Scientist: What surface does the binder cover on this universal stress protein from Pullulanibacillus?

Colleague: A largely nonpolar patch, comprising the target's last strand, the loop before it and neighboring helices.

Scientist: The target sequence is MSPLATKILVAYDGSEMSEHALKKAETIARLNEAIELEILSVNKKEIHPRFFPESVYIDYTELNETIKNEVLNQLDEVKKTISLPNKVTTLLLEGDPGEEIVRYAKEKEFDLIILGNRGLNKLQEVFLGSVSHYVAQHATCPVLIVK

The starting 94-residue minibinder is DEEEELEELFEKLFEILKALIEEDGGDGVSLALILPSPYDYGDEDDPLFFSDEQRAEIFKRLKKELKKEFPDAKATYTFLLGGGEEEEEEEEEQ

The two are predicted to dock like this:
Amino acid sequence: MSPLATKILVAYDGSEMSEHALKKAETIARLNEAIELEILSVNKKEIHPRFFPESVYIDYTELNETIKNEVLNQLDEVKKTISLPNKVTTLLLEGDPGEEIVRYAKEKEFDLIILGNRGLNKLQEVFLGSVSHYVAQHATCPVLIVK
Amino acid sequence: DEEEELEELFEKLFEILKALIEEDGGDGVSLALILPSPYDYGDEDDPLFFSDEQRAEIFKRLKKELKKEFPDAKATYTFLLGGGEEEEEEEEEQ
């Protein structure tokens, strides 16, 4: 029997939706101290400037590092708010959020993915954002989408 | 073996959903649960690889047992099959 010793991956971007998803993940983690919780943020890769084509040689290194550091600080702060005995870790990845969530969950053998979604407005309607839709379509473990 | 894994999946999911409903205190829970699709051709050895019929049976059992345990709970849960067509079941309130 596979007990509640589950590895849970929760996607976090600081939005109200992702805060609610994290709270639900904490509730699940309280079922058993052996449950591991990882809080994942994914930064999209900086691709190109849309408004300044003549500035193709602009070095965005400082801006990208600033954004990365802000997300790392946000992850550190949210981890501090979690008062669980469970193993809680944070991680920042770069890439397409949906693809990275699915790839990472499979690679590290997570048992549950938890996402927030603003589109759960009605009993019979589920409006999935692009990340939630991709994860729901391609995940290799159960996915829980919460409001 | 396959039946054993299906039962373990049900028990794990039931405990998770039960905890979420209990935390809410009866105010209302809104969530969607997606089980992985067998049509993800990149990973047929996935330990959660179950047929459409098996996943639908899990959802049917979950709905039945949650309604039995929490007959008065205000809960909205949508059960979706990943990678394929959506399978939605209406929840009657109260």
């Amino acid at each position: 029997m596979s007990p509640l010793a589950t590895k849970i991956l929760v996607a976090y971007d600081g939005s109200e939706m992702s805060e609610h998803a994290l709270k639900k993940a904490e509730t699940i983690a309280r079922l058993n101290e052996a449950i591991e919780l990882e809080i994942l943020s994914v930064n999209k890769k900086e691709i190109h400037p849309r408004f300044f084509p003549e500035s193709v040689y602009i070095d965005y290194t400082e801006l990208n590092e600033t954004i990365k550091n802000e997300v790392l600080n946000q992850l550190d702060e949210v981890k501090k708010t979690i008062s669980l005995p469970n193993k809680v870790t944070t991680l920042l990845l770069e890439g397409d959020p949906g693809e990275e969530i699915v790839r990472y969950a499979k690679e590290k053998e997570f048992d549950l993915i938890i996402l927030g979604n603003r589109g759960l407005n009605k009993l019979q309607e589920v409006f999935l954002g692009s990340v939630s839709h991709y994860v729901a379509q391609h995940a290799t473990c159960p996915v829980l989408i919460v409001k | 073996d396959e039946e054993e894994e299906l039962e373990e999946l049900f028990e794990k999911l039931f405990e998770i959903l039960k905890a979420l409903i209990e935390e809410d205190g009866g105010d209302g829970v809104s969530l969607a649960l997606i089980l992985p699709s067998p049509y993800d051709y990149g990973d047929e050895d996935d330990p959660l690889f179950f047929s459409d019929e098996q996943r639908a049976e899990i959802f049917k059992r979950l709905k039945k047992e949650l309604k039995k345990e929490f007959p008065d709970a205000k809960a909205t849960y949508t059960f979706l099959l990943g990678g394929g067509e959506e399978e939605e079941e209406e929840e009657e309130e109260q």

Colleague: All structures and binding effects here are computed, not measured.

Scientist: Would a variant with E8M and G82Q improve on the starting design?

Colleague: No, it's a predicted lateral change. Binder position 8, in the first helix, makes no lasting contact either way. Loop residue Gly82 only grazes target Ala136 and Gln137, whereas glutamine hydrogen-bonds to the backbone of Ala136 and Ala139 and rests against Gln137 and His138. Binder Leu31 loses target Val146, perhaps offsetting that.

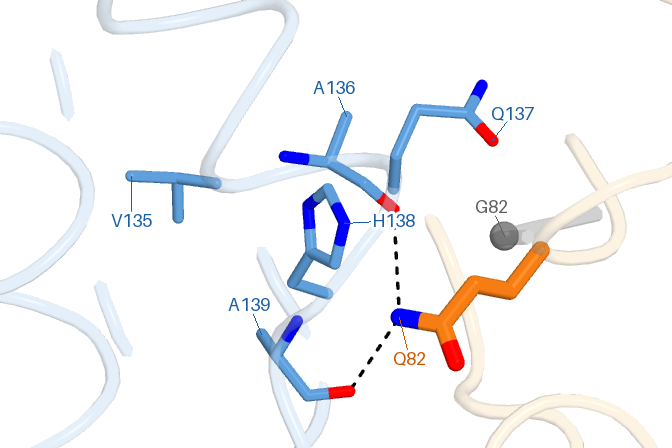
G82Q near target Val135 to Ala139, with the old side chain gray, the new one orange and target residues blue. In every panel, a dashed line is a polar contact in that particular model; the text follows the consensus of the predictions, so the two can differ.

Scientist: Would E90D disrupt binding?

Colleague: No, predicted binding looks undisturbed. This loop glutamate only brushes target Gln124, and the shorter aspartate keeps the charge without any stable contact.

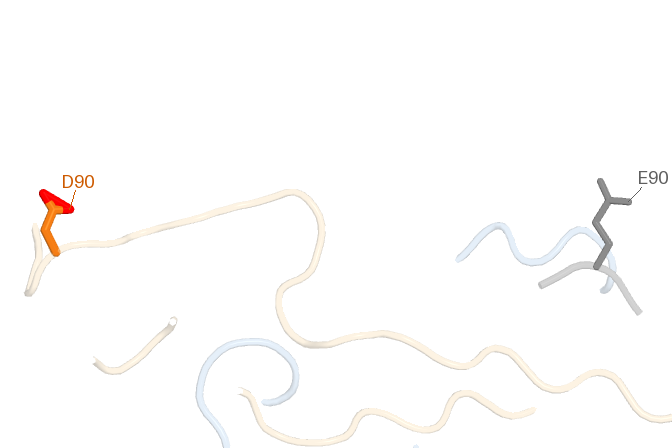
E90D, with the old binder overlaid on the new pose and no target residue close enough to draw.

Scientist: Does I34V leave binding unchanged?

Colleague: No, predicted binding goes up. In the binder's first strand, valine keeps isoleucine's contacts with target Ala136 and Val143, including the backbone hydrogen bond to Val143, but gives up Ile145. Binder Gly83 gains a backbone bond with target Gln137. Perhaps the smaller branched side chain lets the chains settle together. This becomes the current lead.

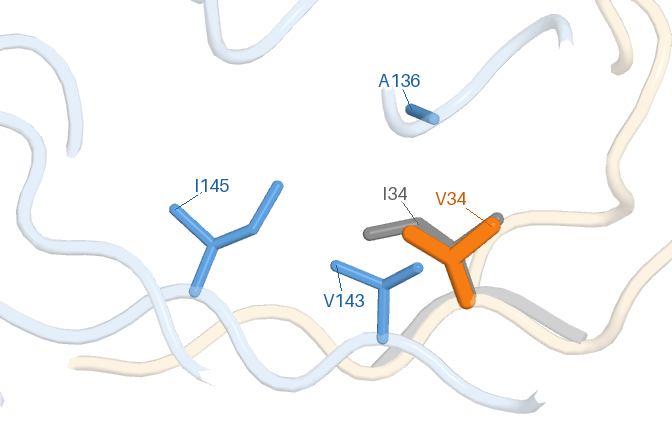
I34V with target Ala136, Val143 and Ile145.

Scientist: Would adding E5L and L9D improve our hit?

Colleague: No, it's a predicted setback. Both sit in the first helix. Position 5 has no lasting contact either way, while Asp9 loses leucine's light touch on target Leu4. Aspartate suits helices and nonpolar neighbors poorly, but this pair alone can't assign blame.

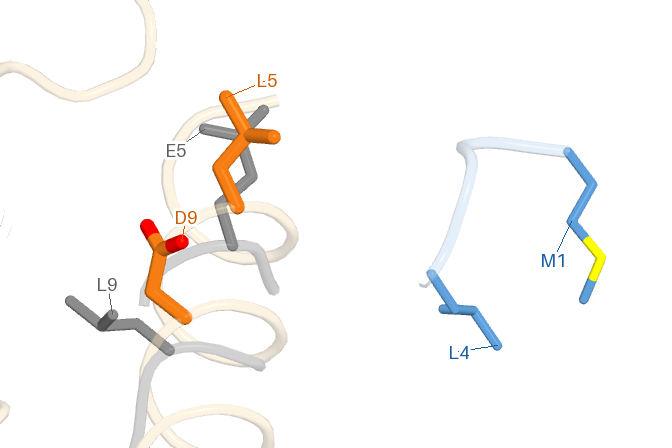
L9D and E5L with target Met1 and Leu4.

Scientist: Would L33Y disrupt binding?

Colleague: Yes, predicted binding is severely disrupted. In the first strand, leucine just skims target Val143 and Leu144, while tyrosine presses against both. The binder shifts, and its Tyr41 loses target Lys106. The ring may be too bulky for this spot.

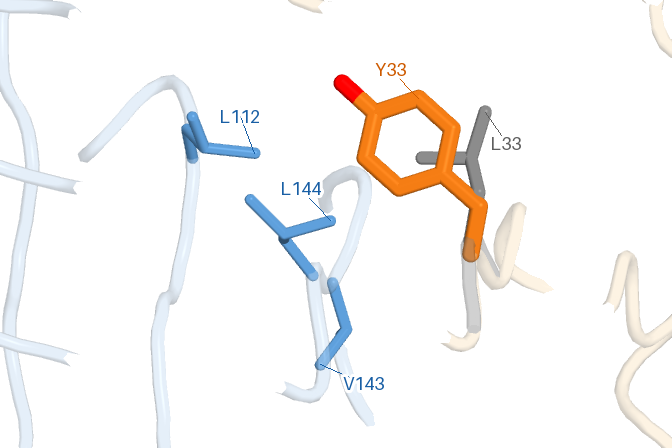
L33Y with target Leu112, Val143 and Leu144.

Scientist: Do P36T and F49L together leave binding unchanged?

Colleague: No, predicted binding goes down. Both are loop residues. Pro36 nestles against target Thr140, Cys141 and Pro142, whereas threonine only grazes Ala136, His138 and Ala139. Leu49 loses phenylalanine's contact with Pro142, and binder Tyr41 loses Lys106. Either swap could be responsible, since both remove a ring from this target loop.

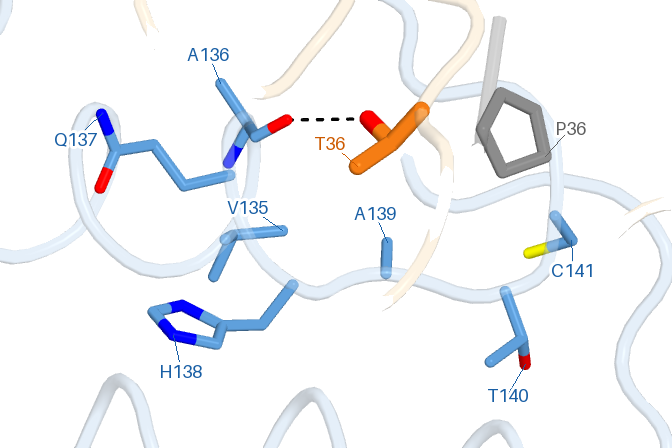
P36T with target Val135 through Cys141.

Scientist: Would E5L alone improve on the current lead?

Colleague: No, the prediction is a lateral change. Neither side chain at this helix position holds the target, though binder Lys12 loses target Leu4. That points to L9D, or the combination, for the earlier setback.

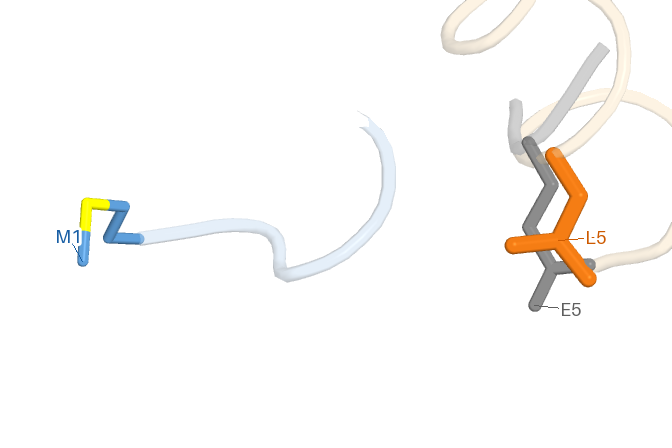
E5L with target Met1.

Scientist: Would L13I disrupt binding?

Colleague: No, modelled binding looks undisturbed. Both similarly sized nonpolar side chains reach target Leu4 from the first helix, although binder Leu31 loses Val146.

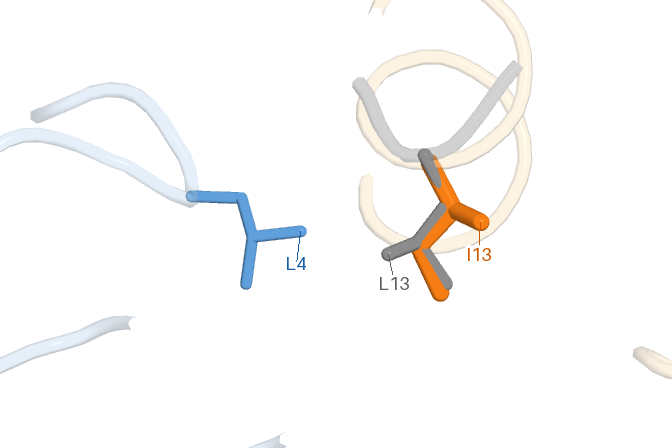
L13I with target Leu4.

Scientist: Does Y41D leave binding unchanged?

Colleague: Yes, it's essentially unchanged in the prediction. This loop tyrosine lies against target Lys106 and Thr140, while aspartate holds neither. Those contacts seem dispensable, so losing Lys106 probably doesn't explain the earlier setbacks. The current lead still carries only I34V.

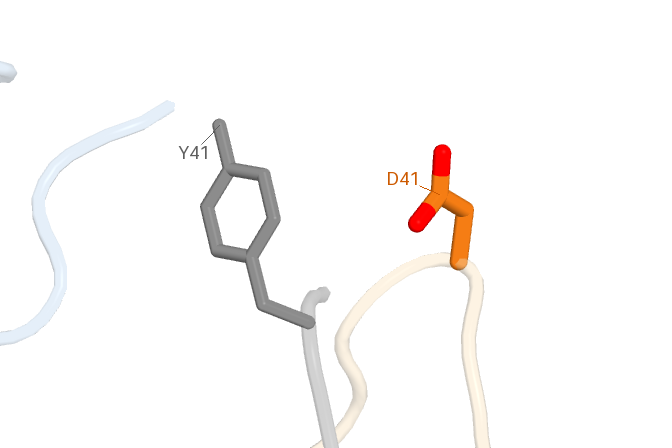
Y41D, with the old binder superimposed on the new pose and no target residue near enough to show.

Scientist: Would moving to the F49W variant improve our hit?

Colleague: No, it's computed to be a lateral move. Tryptophan covers target Pro142 from the loop as phenylalanine does, and binder Tyr41 loses Lys106. Either aromatic ring appears to suit the proline.

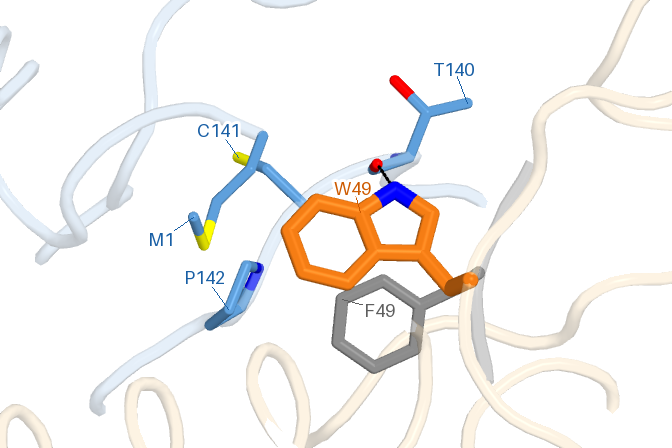
F49W with target Met1, Thr140, Cys141 and Pro142.

Scientist: Would L35Y disrupt binding?

Colleague: Yes, the prediction is weaker binding. Leu35, in the first strand, sits against target Pro142, but tyrosine merely brushes Ala139. The binder shifts, bringing its Leu13 onto Pro142. Binder Ser30 loses its backbone bond to target Lys147, Leu31 loses Val146, and Val34 loses its packing against Val143. The larger ring seems to unseat the strand.

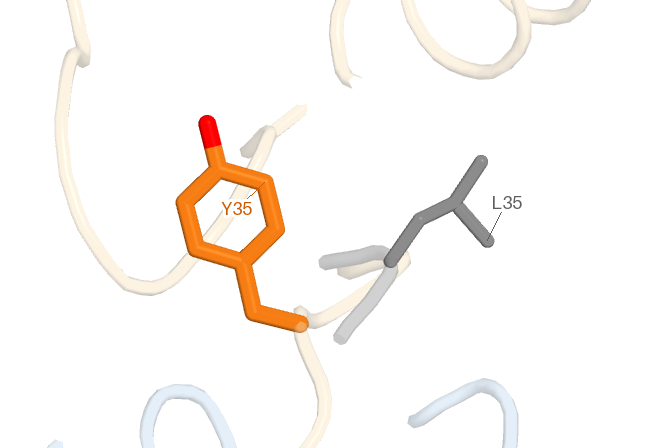
L35Y, with the old binder overlaid on the new pose and no target residue within drawing range.

Scientist: Do A32I and P36S together leave binding unchanged?

Colleague: No, modelled binding goes down. In the first strand, Ile32 keeps alanine's backbone bond to target Ile145 and adds side-chain contact there. In the loop, Ser36 trades proline's fit against Thr140, Cys141 and Pro142 for a hydrogen bond to the Ala136 backbone. The binder moves, its Gly83 losing the Gln137 bond and its Tyr41 losing Lys106. Proline's rigidity may matter, but neither swap is isolated here.

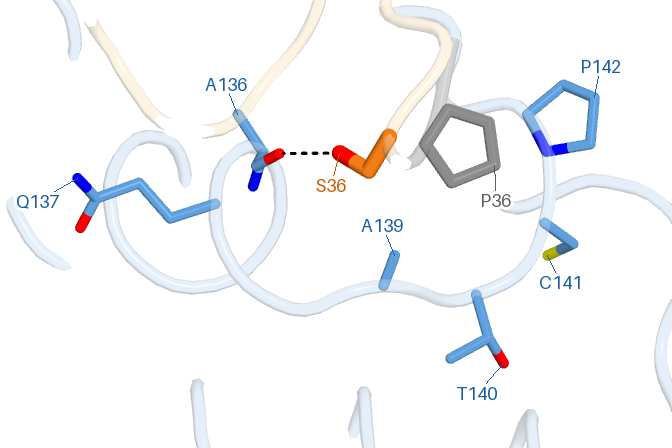
P36S with target Ala136, Gln137 and Ala139 through Pro142.

Scientist: Would L31F improve on the current lead?

Colleague: No, it's a predicted lateral change. Like leucine, phenylalanine meets target Leu144 and Val146 from the first strand. Binder Leu20 gains Leu144, while Tyr41 loses Lys106. This nonpolar spot apparently tolerates extra bulk without rewarding it.

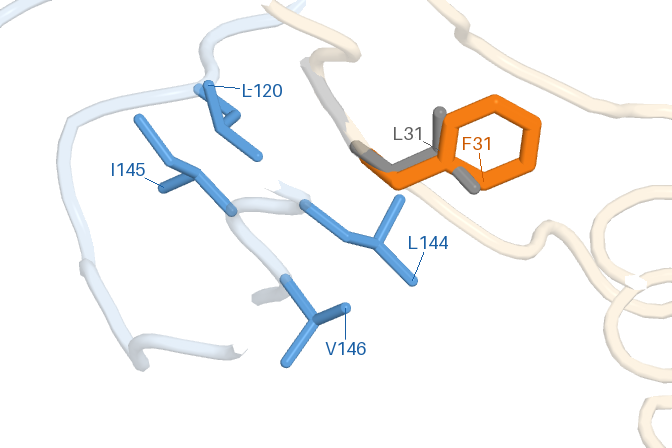
L31F with target Leu120, Leu144, Ile145 and Val146.

Scientist: Would L31V with E86L disrupt binding?

Colleague: No, the pair enhances predicted binding. Val31 keeps the strand's contacts with target Leu144 and Val146. Loop residue Glu86 has no stable partner, whereas leucine lies against target His133, Ala136 and Gln137. Binder Asp40 gains a salt bridge with Lys106, while Tyr41 leaves Lys106 and Thr140. Burying leucine against that helix plausibly helps, but neither swap can take sole credit. Both join I34V in the current lead.

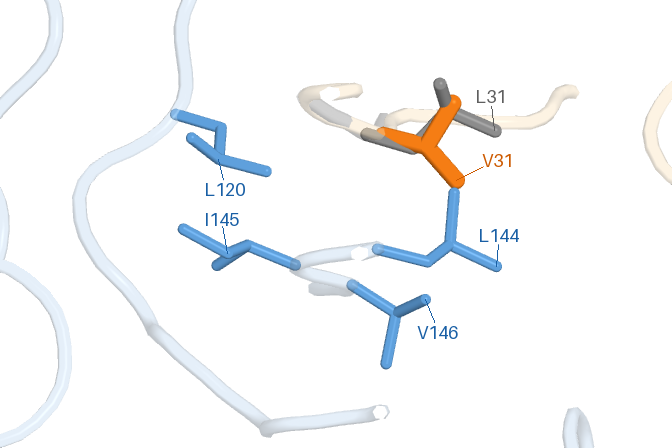
L31V with target Leu120, Leu144, Ile145 and Val146.

Scientist: Does A32I alone leave binding unchanged?

Colleague: Yes, predicted binding stays about level. Isoleucine keeps the strand's backbone bond to target Ile145, trading alanine's contact with Leu120 for Ile145 and Lys147. Binder Glu15 also gains target Leu31. This suggests P36S drove the earlier paired setback, though the background now differs.

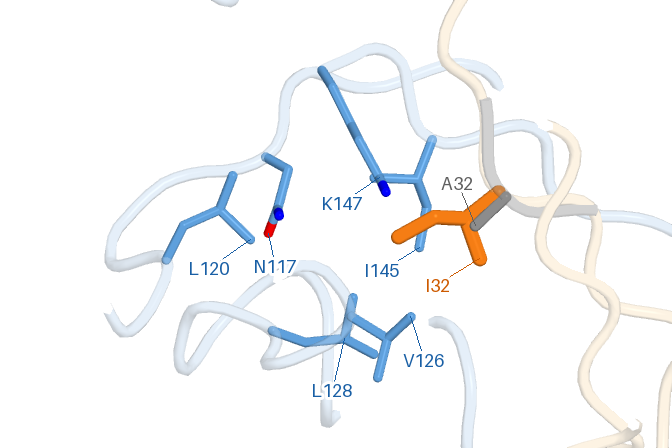
A32I with target Asn117, Leu120, Val126, Leu128, Ile145 and Lys147.

Scientist: Which design comes out best overall?

Colleague: The one carrying L31V, I34V and E86L, which has a confidently modelled interface and better predicted binding than the start.

Its sequence is DEEEELEELFEKLFEILKALIEEDGGDGVSVALVLPSPYDYGDEDDPLFFSDEQRAEIFKRLKKELKKEFPDAKATYTFLLGGGELEEEEEEEQ

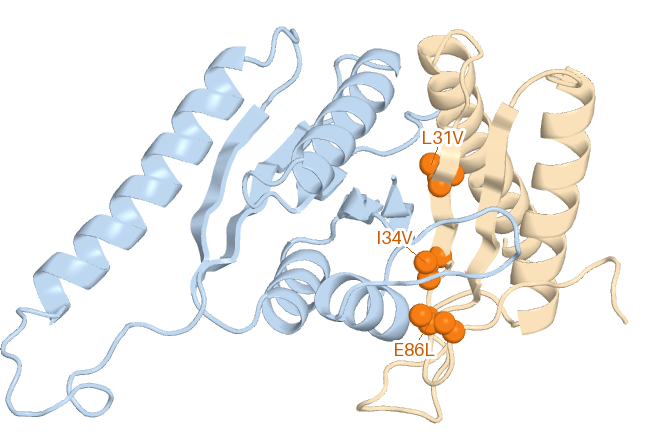
The final complex, with the target pale blue, the binder pale orange and side chains changed from the start as orange spheres.

Scientist: So what does this target want from a binder?

Colleague: The predictions favor strand pairing, with binder Ser30, Ala32 and Val34 making backbone bonds to target Lys147, Ile145 and Val143. They prefer valine to isoleucine at binder position 34 and accept varied nonpolar side chains at 31 and 32. Around target Pro142, they favor keeping binder Leu35, Pro36 and an aromatic at 49.

In the model, the binder's nonpolar Ile16, Ala19 and Leu20 cover the target helix from Lys24 to Leu31, and binder Glu23 forms a salt bridge with target Arg30. Binder Gly83 and Leu86 meet the helix bearing Gln137, though leucine's predicted benefit appears only alongside Val31.

The predictions disfavor tyrosine at binder positions 33 and 35 and, less certainly, aspartate at 9 or small polar replacements for Pro36. They favor contacts that leave the paired strand seated.